Side-chain substitutions in a minibinder against a bacterial four-helix bundle protein

The target is a bacterial four-helix bundle protein, possibly one domain of a longer chain. Its site is a helical face where hydrophobic side chains lie among polar and charged ones. The binder has 76 residues and meets this face with two helices joined by a loop.

Target sequence: MKEQLKKSTKLFAHDCVKFTELLPSTYLGNHIKGQLIRCSTSVVANYRATCMTQSKASFVANISIVIEEVYESNFWLEFALDENLIQKEKAEYLLKESS

Starting binder sequence: SEEEEEELEEEIEEMFERIINKNLEMTRRMLSSGLSPEPAFRLNNEFRAEMKEALKLAKEVVEVEEEEEEEEEEEE

In silico complex, binder last:
Amino acid sequence: MKEQLKKSTKLFAHDCVKFTELLPSTYLGNHIKGQLIRCSTSVVANYRATCMTQSKASFVANISIVIEEVYESNFWLEFALDENLIQKEKAEYLLKESS
Amino acid sequence: SEEEEEELEEEIEEMFERIINKNLEMTRRMLSSGLSPEPAFRLNNEFRAEMKEALKLAKEVVEVEEEEEEEEEEEE
Repeated sequence: MKEQLKKSTKLFAHDCVKFTELLPSTYLGNHIKGQLIRCSTSVVANYRATCMTQSKASFVANISIVIEEVYESNFWLEFALDENLIQKEKAEYLLKESS
Repeated sequence: SEEEEEELEEEIEEMFERIINKNLEMTRRMLSSGLSPEPAFRLNNEFRAEMKEALKLAKEVVEVEEEEEEEEEEEE
């Protein structure tokens, strides 16, 4: 369980970083990029810290924070799509280059 | 009891695992389908429901501990 979640949270953070590469270098795009990187990497770091707690109260409190960080990461992903910030030409170009 | 607390802790971990897996799937759909985000938004609704349930459970565990501490203080 814990090792599976360590891997899954890390994969999520990597996917969020990939998503930020599709955002424009505008005021809003740069803001969302910074927030996504902060929140998604915080999920990884805080979950690993949660795994090191020795009390159940600390575990519950810390995992609640991690869950809220996941929710915030999701909000920024959704907001970027709602604001139409994904550059279609950039996404298509990157897919052709990485294949 | 210890058994009840372990059961709640396991339930929270299971909910968190489901939240992470749904968020992973949603993120990957957004990355691969930037032109049509609707499948990712449908997963988002399920993610929000599980998120609310997990936070409610964690909050209930904290509230039970607070009530026990308050009762002990009042009993002198």

All structures and effects reported here are computed predictions, not measurements. Substitutions are always in the binder, and each trial modifies the running best, initially the starting design.

Trial 1. L24I changes a first-helix leucine lying against target S8, L11 and F12. On the second helix, A40R replaces an alanine with no stable contact, and A54I one that grazes target I67. Carrying these, the binder forms a predicted interaction weaker than that of the running best. No reliable pose emerges, so the contacts cannot explain the loss.

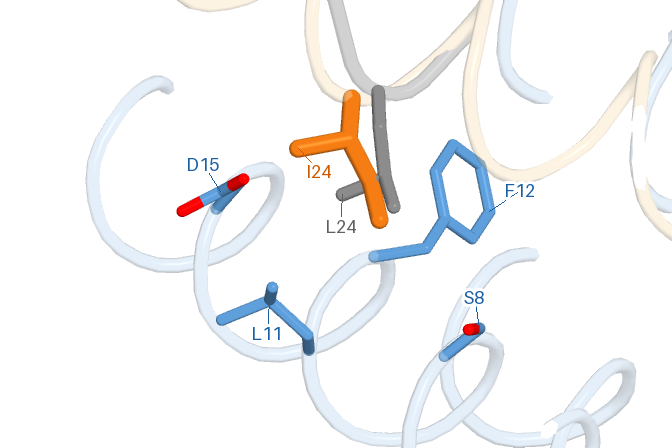
L24I beside target S8, L11, F12 and D15, with the old side chain gray, the new one orange and target residues blue. These views use one predicted model apiece and draw its polar contacts as dashes; some don't hold up in repeat predictions, and the text doesn't count them.

Trial 2. E9Q, N23Q, T27V and E65I replace residues touching, respectively, target K56 and F59; F12 and V70; D15; and, marginally, A57. The variant, modelled in complex with the target, is seemingly a stronger binder and becomes the running best. Q23 hydrogen-bonds to target S73 and N74, V27 adds target F12, I65 rests on target K56 and A57, and Q9 trades target K56 for V60. Glutamine's longer reach and the added nonpolar surface plausibly help, though no substitution is isolated.

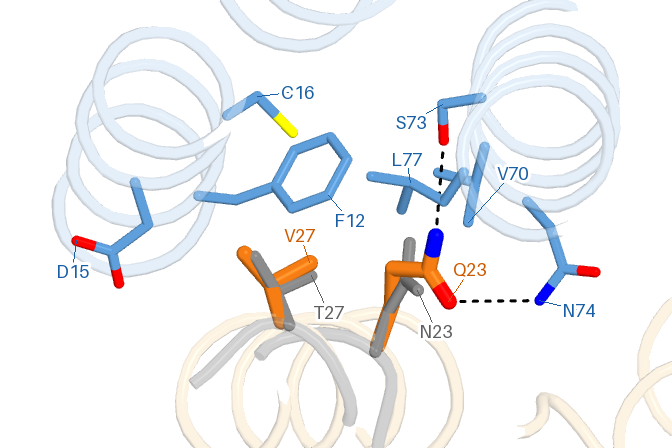
N23Q and T27V near target F12, D15, V70, S73 and N74.

Trial 3. I19V and L43V shorten residues lying on target I67 and on target N74 and E78. L31R and L35K add charge where leucines meet target D15, K18 and F19, and target K88, A91 and E92. With these, the binder may well bind far less avidly in the model. No dependable pose remains to show why, although all four reduce hydrophobic character at the interface.

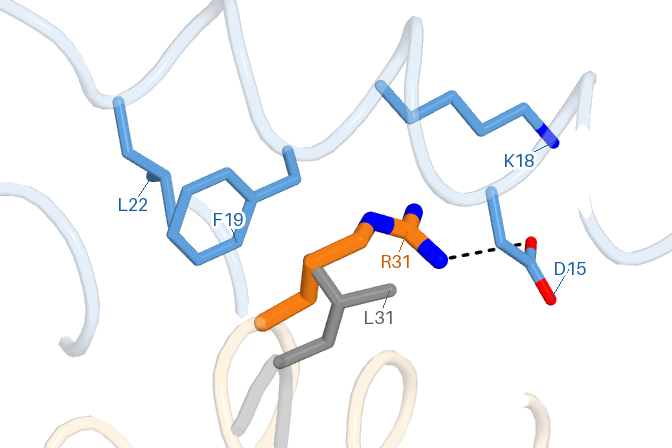
L31R with target D15, K18, F19 and L22.

Trial 4. L24I, at target L11 and F12, and A40R, at a position without stable contact, join A58L, whose alanine skims target V60 and S64. Predicted binding strength seems higher than for the running best, and all three are kept. I24 adds target S8, R40 lies on target L81 and forms a salt bridge with D82, and L58 covers target V60, I63 and S64. The larger side chains probably fill unused space. This casts suspicion on A54I in trial 1, although the backgrounds differ.

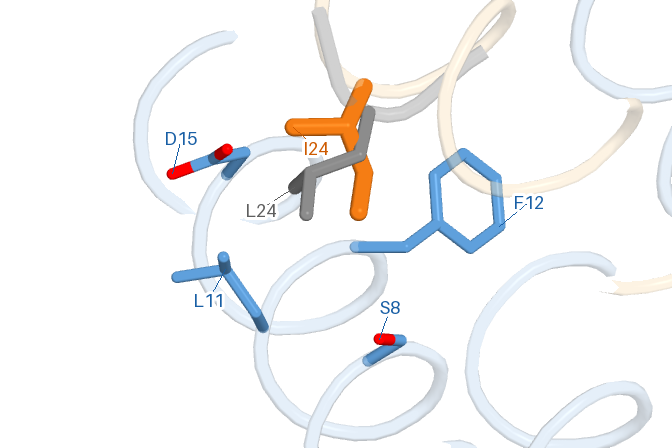
L24I with target S8, L11, F12 and D15.

Trial 5. E13L replaces a glutamate that touches target M1, L5 and F59 and pairs with K2. M26R and S36T alter residues without lasting contacts. The predicted interaction is weaker than that of the running best. L13 retains the packing but not the salt bridge. R26 engages target N74 and E78, while binder Q23 loses N74, and T36 stays unengaged. The new polar contacts may not repay those lost.

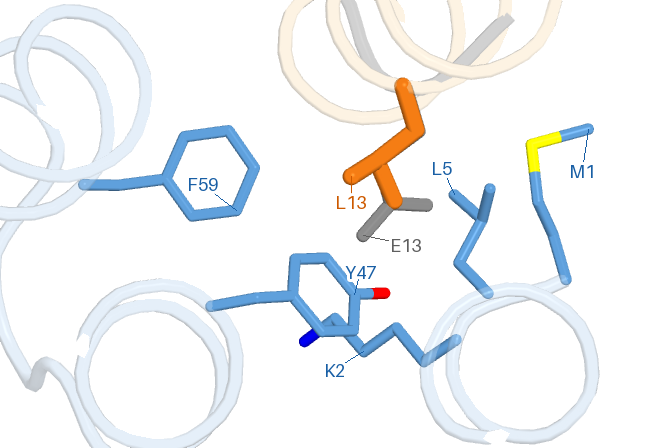
E13L among target M1, K2, L5 and F59.

Trial 6. F16Y adds a hydroxyl to the ring enclosed by target L5, T9, Y47, V66 and I67. Q9Y, R28Q and S32L alter a contact with target F59, a salt bridge to target D15 and a faint touch on target L95. The modelled variant is seemingly a much weaker binder. It has no reliable pose, but burying a hydroxyl and losing an ion pair are both plausible costs.

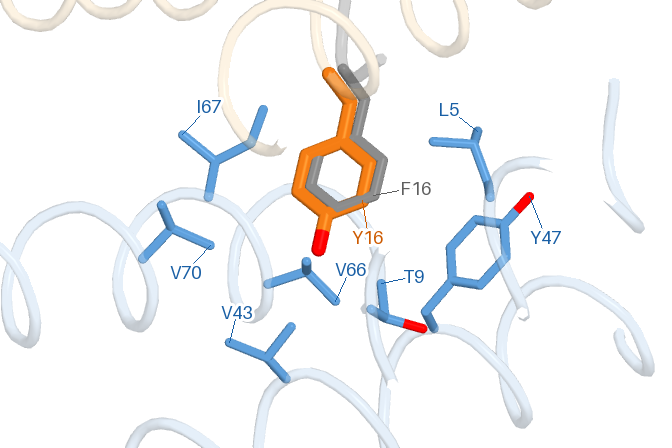
F16Y surrounded by target L5, T9, Y47, V66 and I67.

Trial 7. Q23Y replaces the glutamine bonded to target S73 and N74, L58W the leucine on target V60, I63 and S64, and E66L a glutamate grazing target A57. The model suggests the binder may well bind far less avidly. Y23 still makes hydrogen bonds and trades target V70 for L77, W58 adds target I67, and L66 has no stable partner. Binder I12 loses target V60 and I63, so the large rings may shift the first helix.

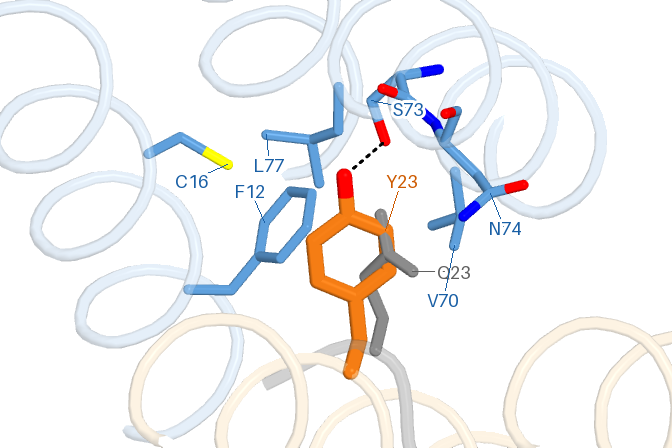
Q23Y near target F12, V70, S73, N74 and L77.

Trial 8. E13Q and R28Y replace the salt-bridge partners of target K2 and D15. L31R changes the leucine on target F19 and L22, and E68D a residue just reaching target K56. Computed binding strength seems lower than for the running best. Q13 hydrogen-bonds to target Y47, while Y28 and D68 hold no contact. R31 takes over target D15 but lies close to the like-charged K18, probably a poor exchange for two ion pairs.

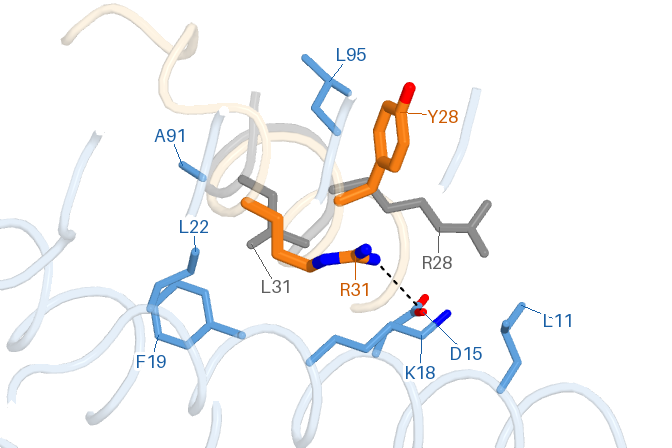
L31R and R28Y near target L11, D15, K18, F19 and L22.

Trial 9. E17S shortens a residue on target M1 and L5, I24L restores leucine at target S8, L11 and F12, and R28I replaces the arginine paired with target D15. The predicted interaction is much weaker than that of the running best. S17 and I28 hardly reach the target, L24 loses target S8, and binder E13 loses its salt bridge. The first helix appears to loosen at several points.

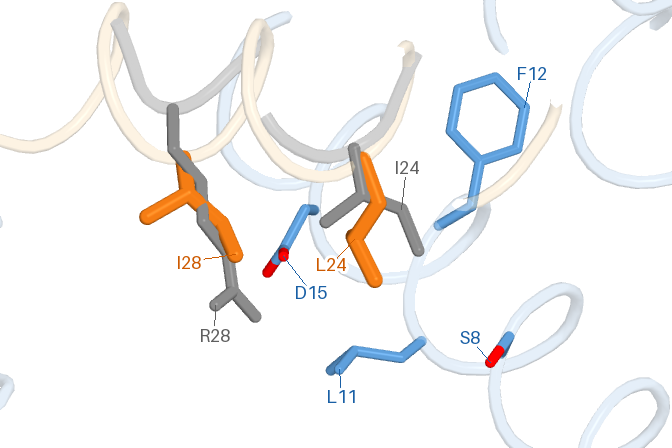
I24L and R28I beside target S8, L11, F12 and D15.

Trial 10. I12Y enlarges a residue on target F59, V60 and I63. S32T alters a marginal contact with target L95, and L55I a leucine on target S64, I67 and E68. The modelled variant is seemingly a far weaker binder. Y12 leaves target F59 and V60, lying on I63 and I67. T32 settles on target L95, and I55 only brushes target I67. Tyrosine may be too bulky for the isoleucine's niche.

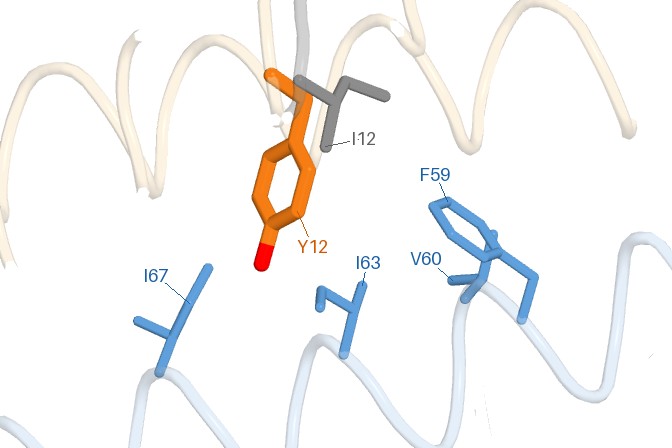
I12Y with target F59, V60, I63 and I67.

Trial 11. E5V replaces a glutamate paired with target K56, while K59D and E75A change residues with no stable contact. The binder may well bind much less avidly, according to the prediction. V5 touches target K56 without a salt bridge, binder E13 loses its own to target K2, and D59 and A75 remain unengaged. Lost charge pairing may contribute, but the contacts hardly explain so large a drop.

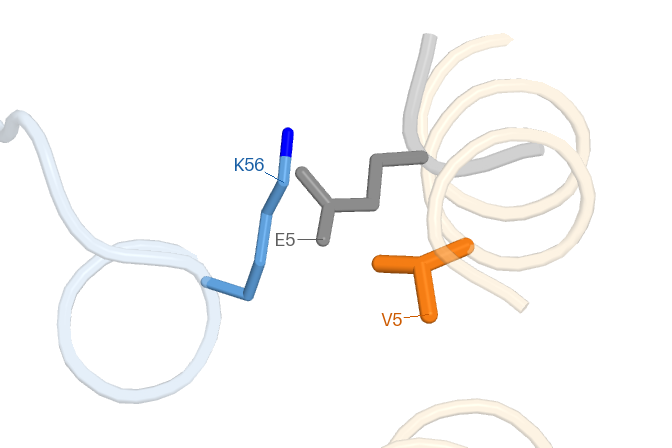
E5V next to target K56.

Trial 12. Q9W and I20L alter residues on target F59 and on target S8, T9 and F12. Q23Y again replaces the partner of target S73 and N74, and V62G strips a side chain from target V60. Predicted binding strength seems far lower than for the running best. W9 adds target K56 and L20 keeps its partners, but Y23 makes no hydrogen bonds and G62 scarcely touches. Tyrosine may fit poorly at position 23, and glycine may destabilize the helix.

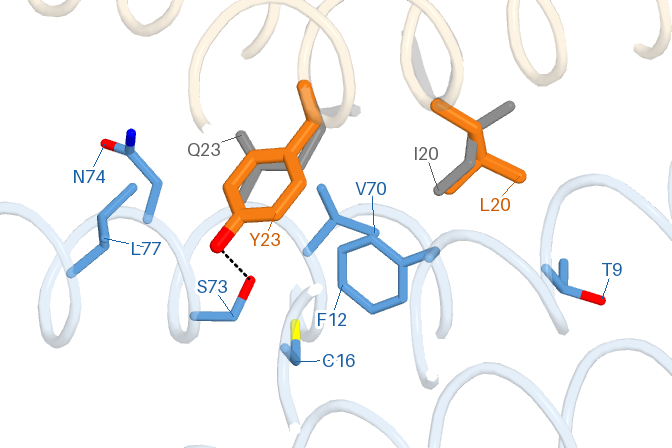
Q23Y and I20L near target T9, F12, V70, S73 and N74.

Trial 13. R40V replaces the arginine on target L81 and D82, L58Q the leucine on target V60, I63 and S64, and V62I a valine on target V60. The computed interaction is much weaker than that of the running best. V40 and I62 make only glancing contact. Q58 hydrogen-bonds to target S64 but leaves V60 and I63, suggesting that this patch favors nonpolar cover.

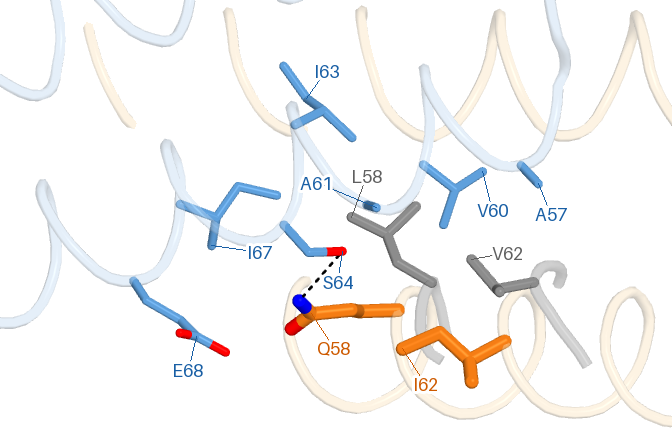
L58Q and V62I with target V60, A61, I63 and S64.

Trial 14. F16Y recurs in the pocket around target L5, Y47 and V66. Q23D and R48H replace two hydrogen-bond partners of target N74. The modelled variant is seemingly a far weaker binder. Both F16Y variants lack a trustworthy pose, consistent with an unwelcome buried hydroxyl, though neither isolates it.

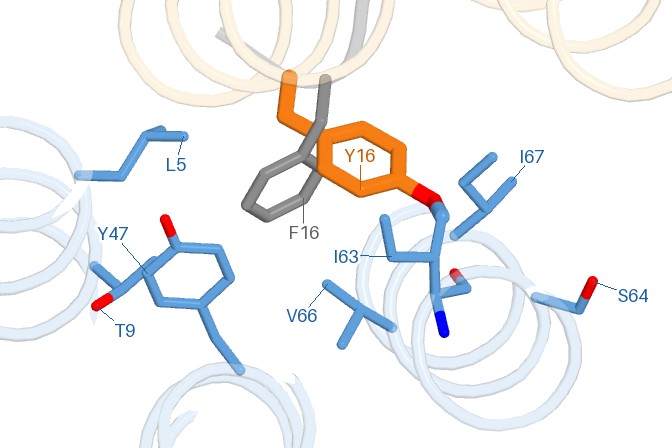
F16Y among target L5, T9, Y47, I63, V66 and I67.

Trial 15. I19M changes a residue on target I67, N21Y one grazing target S8, and S33V a loop residue without stable contact. In the model, the binder may well bind far less avidly. M19 keeps its partner, Y21 hydrogen-bonds to target S8 and V33 reaches target K88. Binder I20 loses target F12 and binder E13 its salt bridge, but the contacts give no clear cause.

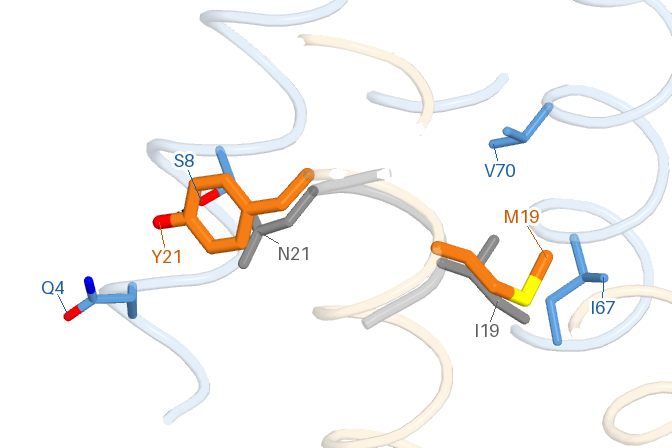
I19M and N21Y with target Q4, S8, I67 and V70.

Trial 16. E14R and E17L replace glutamates near target M1, the latter also on L5. Q23M replaces the glutamine bonded to target S73 and N74, and L55F the leucine on target S64, I67 and E68. Predicted binding strength seems level with the running best, which is retained. R14 rests on target M1, L17 on target Q4 and L5, and F55 on target I67 and E68. M23 touches target F12 and N74 without hydrogen bonds, so those bonds appear dispensable or compensated.

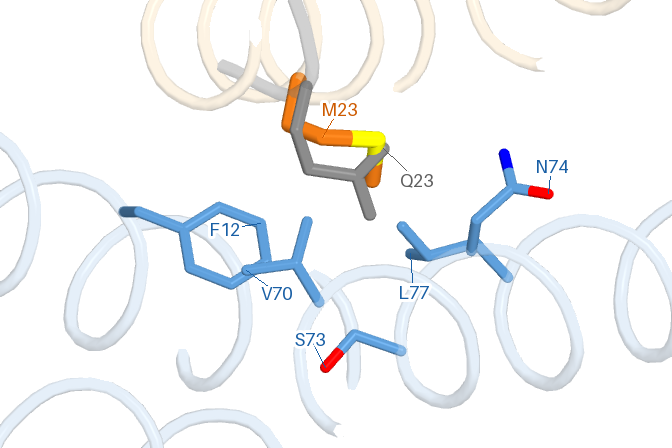
Q23M near target F12, V70, S73 and N74.

Trial 17. Q9E restores glutamate beside target F59, F16L shrinks the pocket residue, R40A removes the partner of target D82, and M51I replaces a methionine spanning target I67, V70, Y71 and N74. The predicted interaction is weaker than that of the running best. E9 pairs with target K56, but L16 loses target T9 and I67, I51 loses target V70 and N74, and A40 barely reaches target L81. Shorter side chains probably underfill the interface.

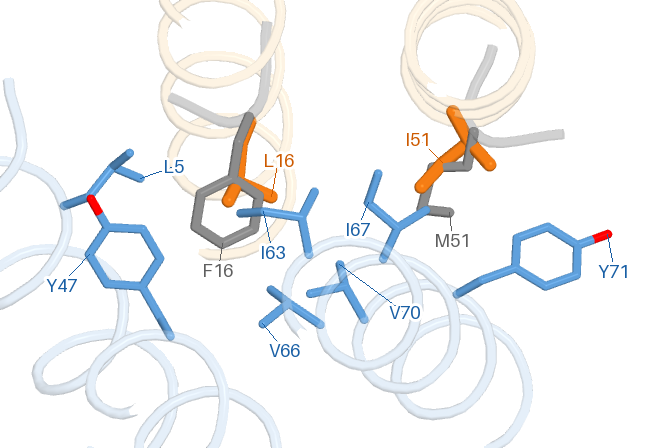
F16L and M51I with target L5, Y47, V66, I67, V70 and Y71.

Trial 18. E17Y changes the residue on target M1 and L5, L31M that on target F19 and L22, and L55I that on target S64, I67 and E68. The modelled variant is seemingly a stronger binder and becomes the running best. Y17 adds target Q4, M31 adds target K18, and I55 keeps target I67 and E68, with binder K59 now pairing with that glutamate. Broader packing by uncharged residues may be responsible. L55I is evidently tolerable here, pointing to I12Y or S32T in trial 10.

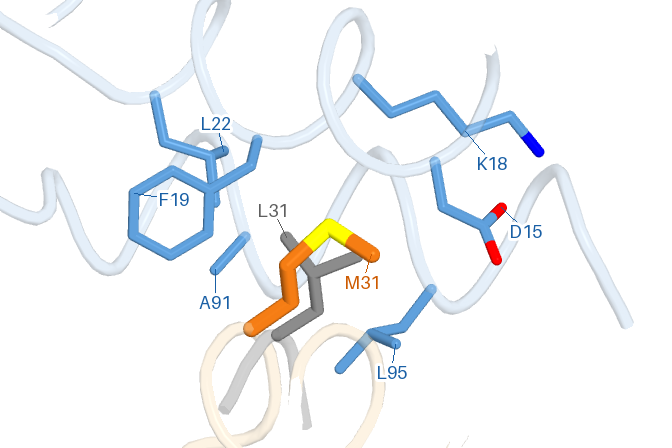
L31M beside target D15, K18, F19 and L22.

The best design overall combines the substitutions of trials 2, 4 and 18. It has a confidently modelled interface and is predicted to bind far more strongly than the starting design.

Final binder sequence: SEEEEEELQEEIEEMFYRIINKQIEMVRRMMSSGLSPEPRFRLNNEFRAEMKEAIKLLKEVVEVIEEEEEEEEEEE

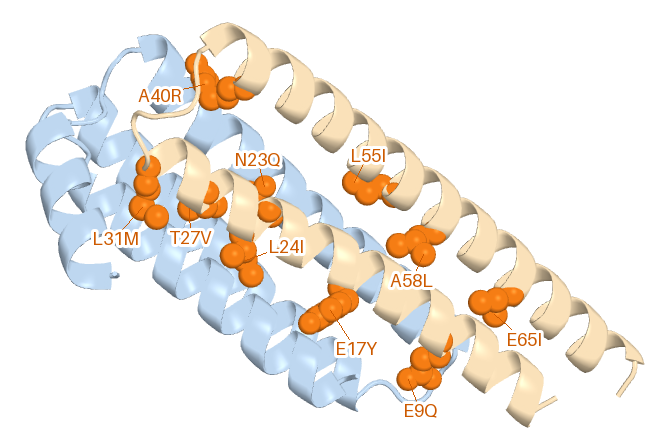
The final complex, with the target pale blue, the binder pale orange and side chains that differ from the start as orange spheres.

The predictions favor a closely fitted hydrophobic core, although all substitutions were tested in groups. Binder F16 fills the pocket of target L5, Y47, V66 and I67. Aliphatic binder residues I12 and L58 cover target V60 and I63, while I20, I24 and V27 surround target F12. Long, flexible methionines suit binder position 51, across target I67 to N74, and position 31, on target F19 and L22.

Around this core, the favored design has glutamates at binder positions 5 and 13 for target K56 and K2, and arginine at 28 for target D15. Position 23 takes glutamine, or perhaps methionine, beside target N74, and position 17 accommodates tyrosine. Arginine at 40 is also favored, though the final model retains only its packing on target L81.

The predictions disfavor variants with tyrosine at binder positions 12, 16 or 23, tryptophan or glutamine at 58, arginine at 31 near target K18, or no charge at 5, 13 or 28. Extra contacts alone do not ensure better predicted binding, particularly when existing packing or ion pairs are lost.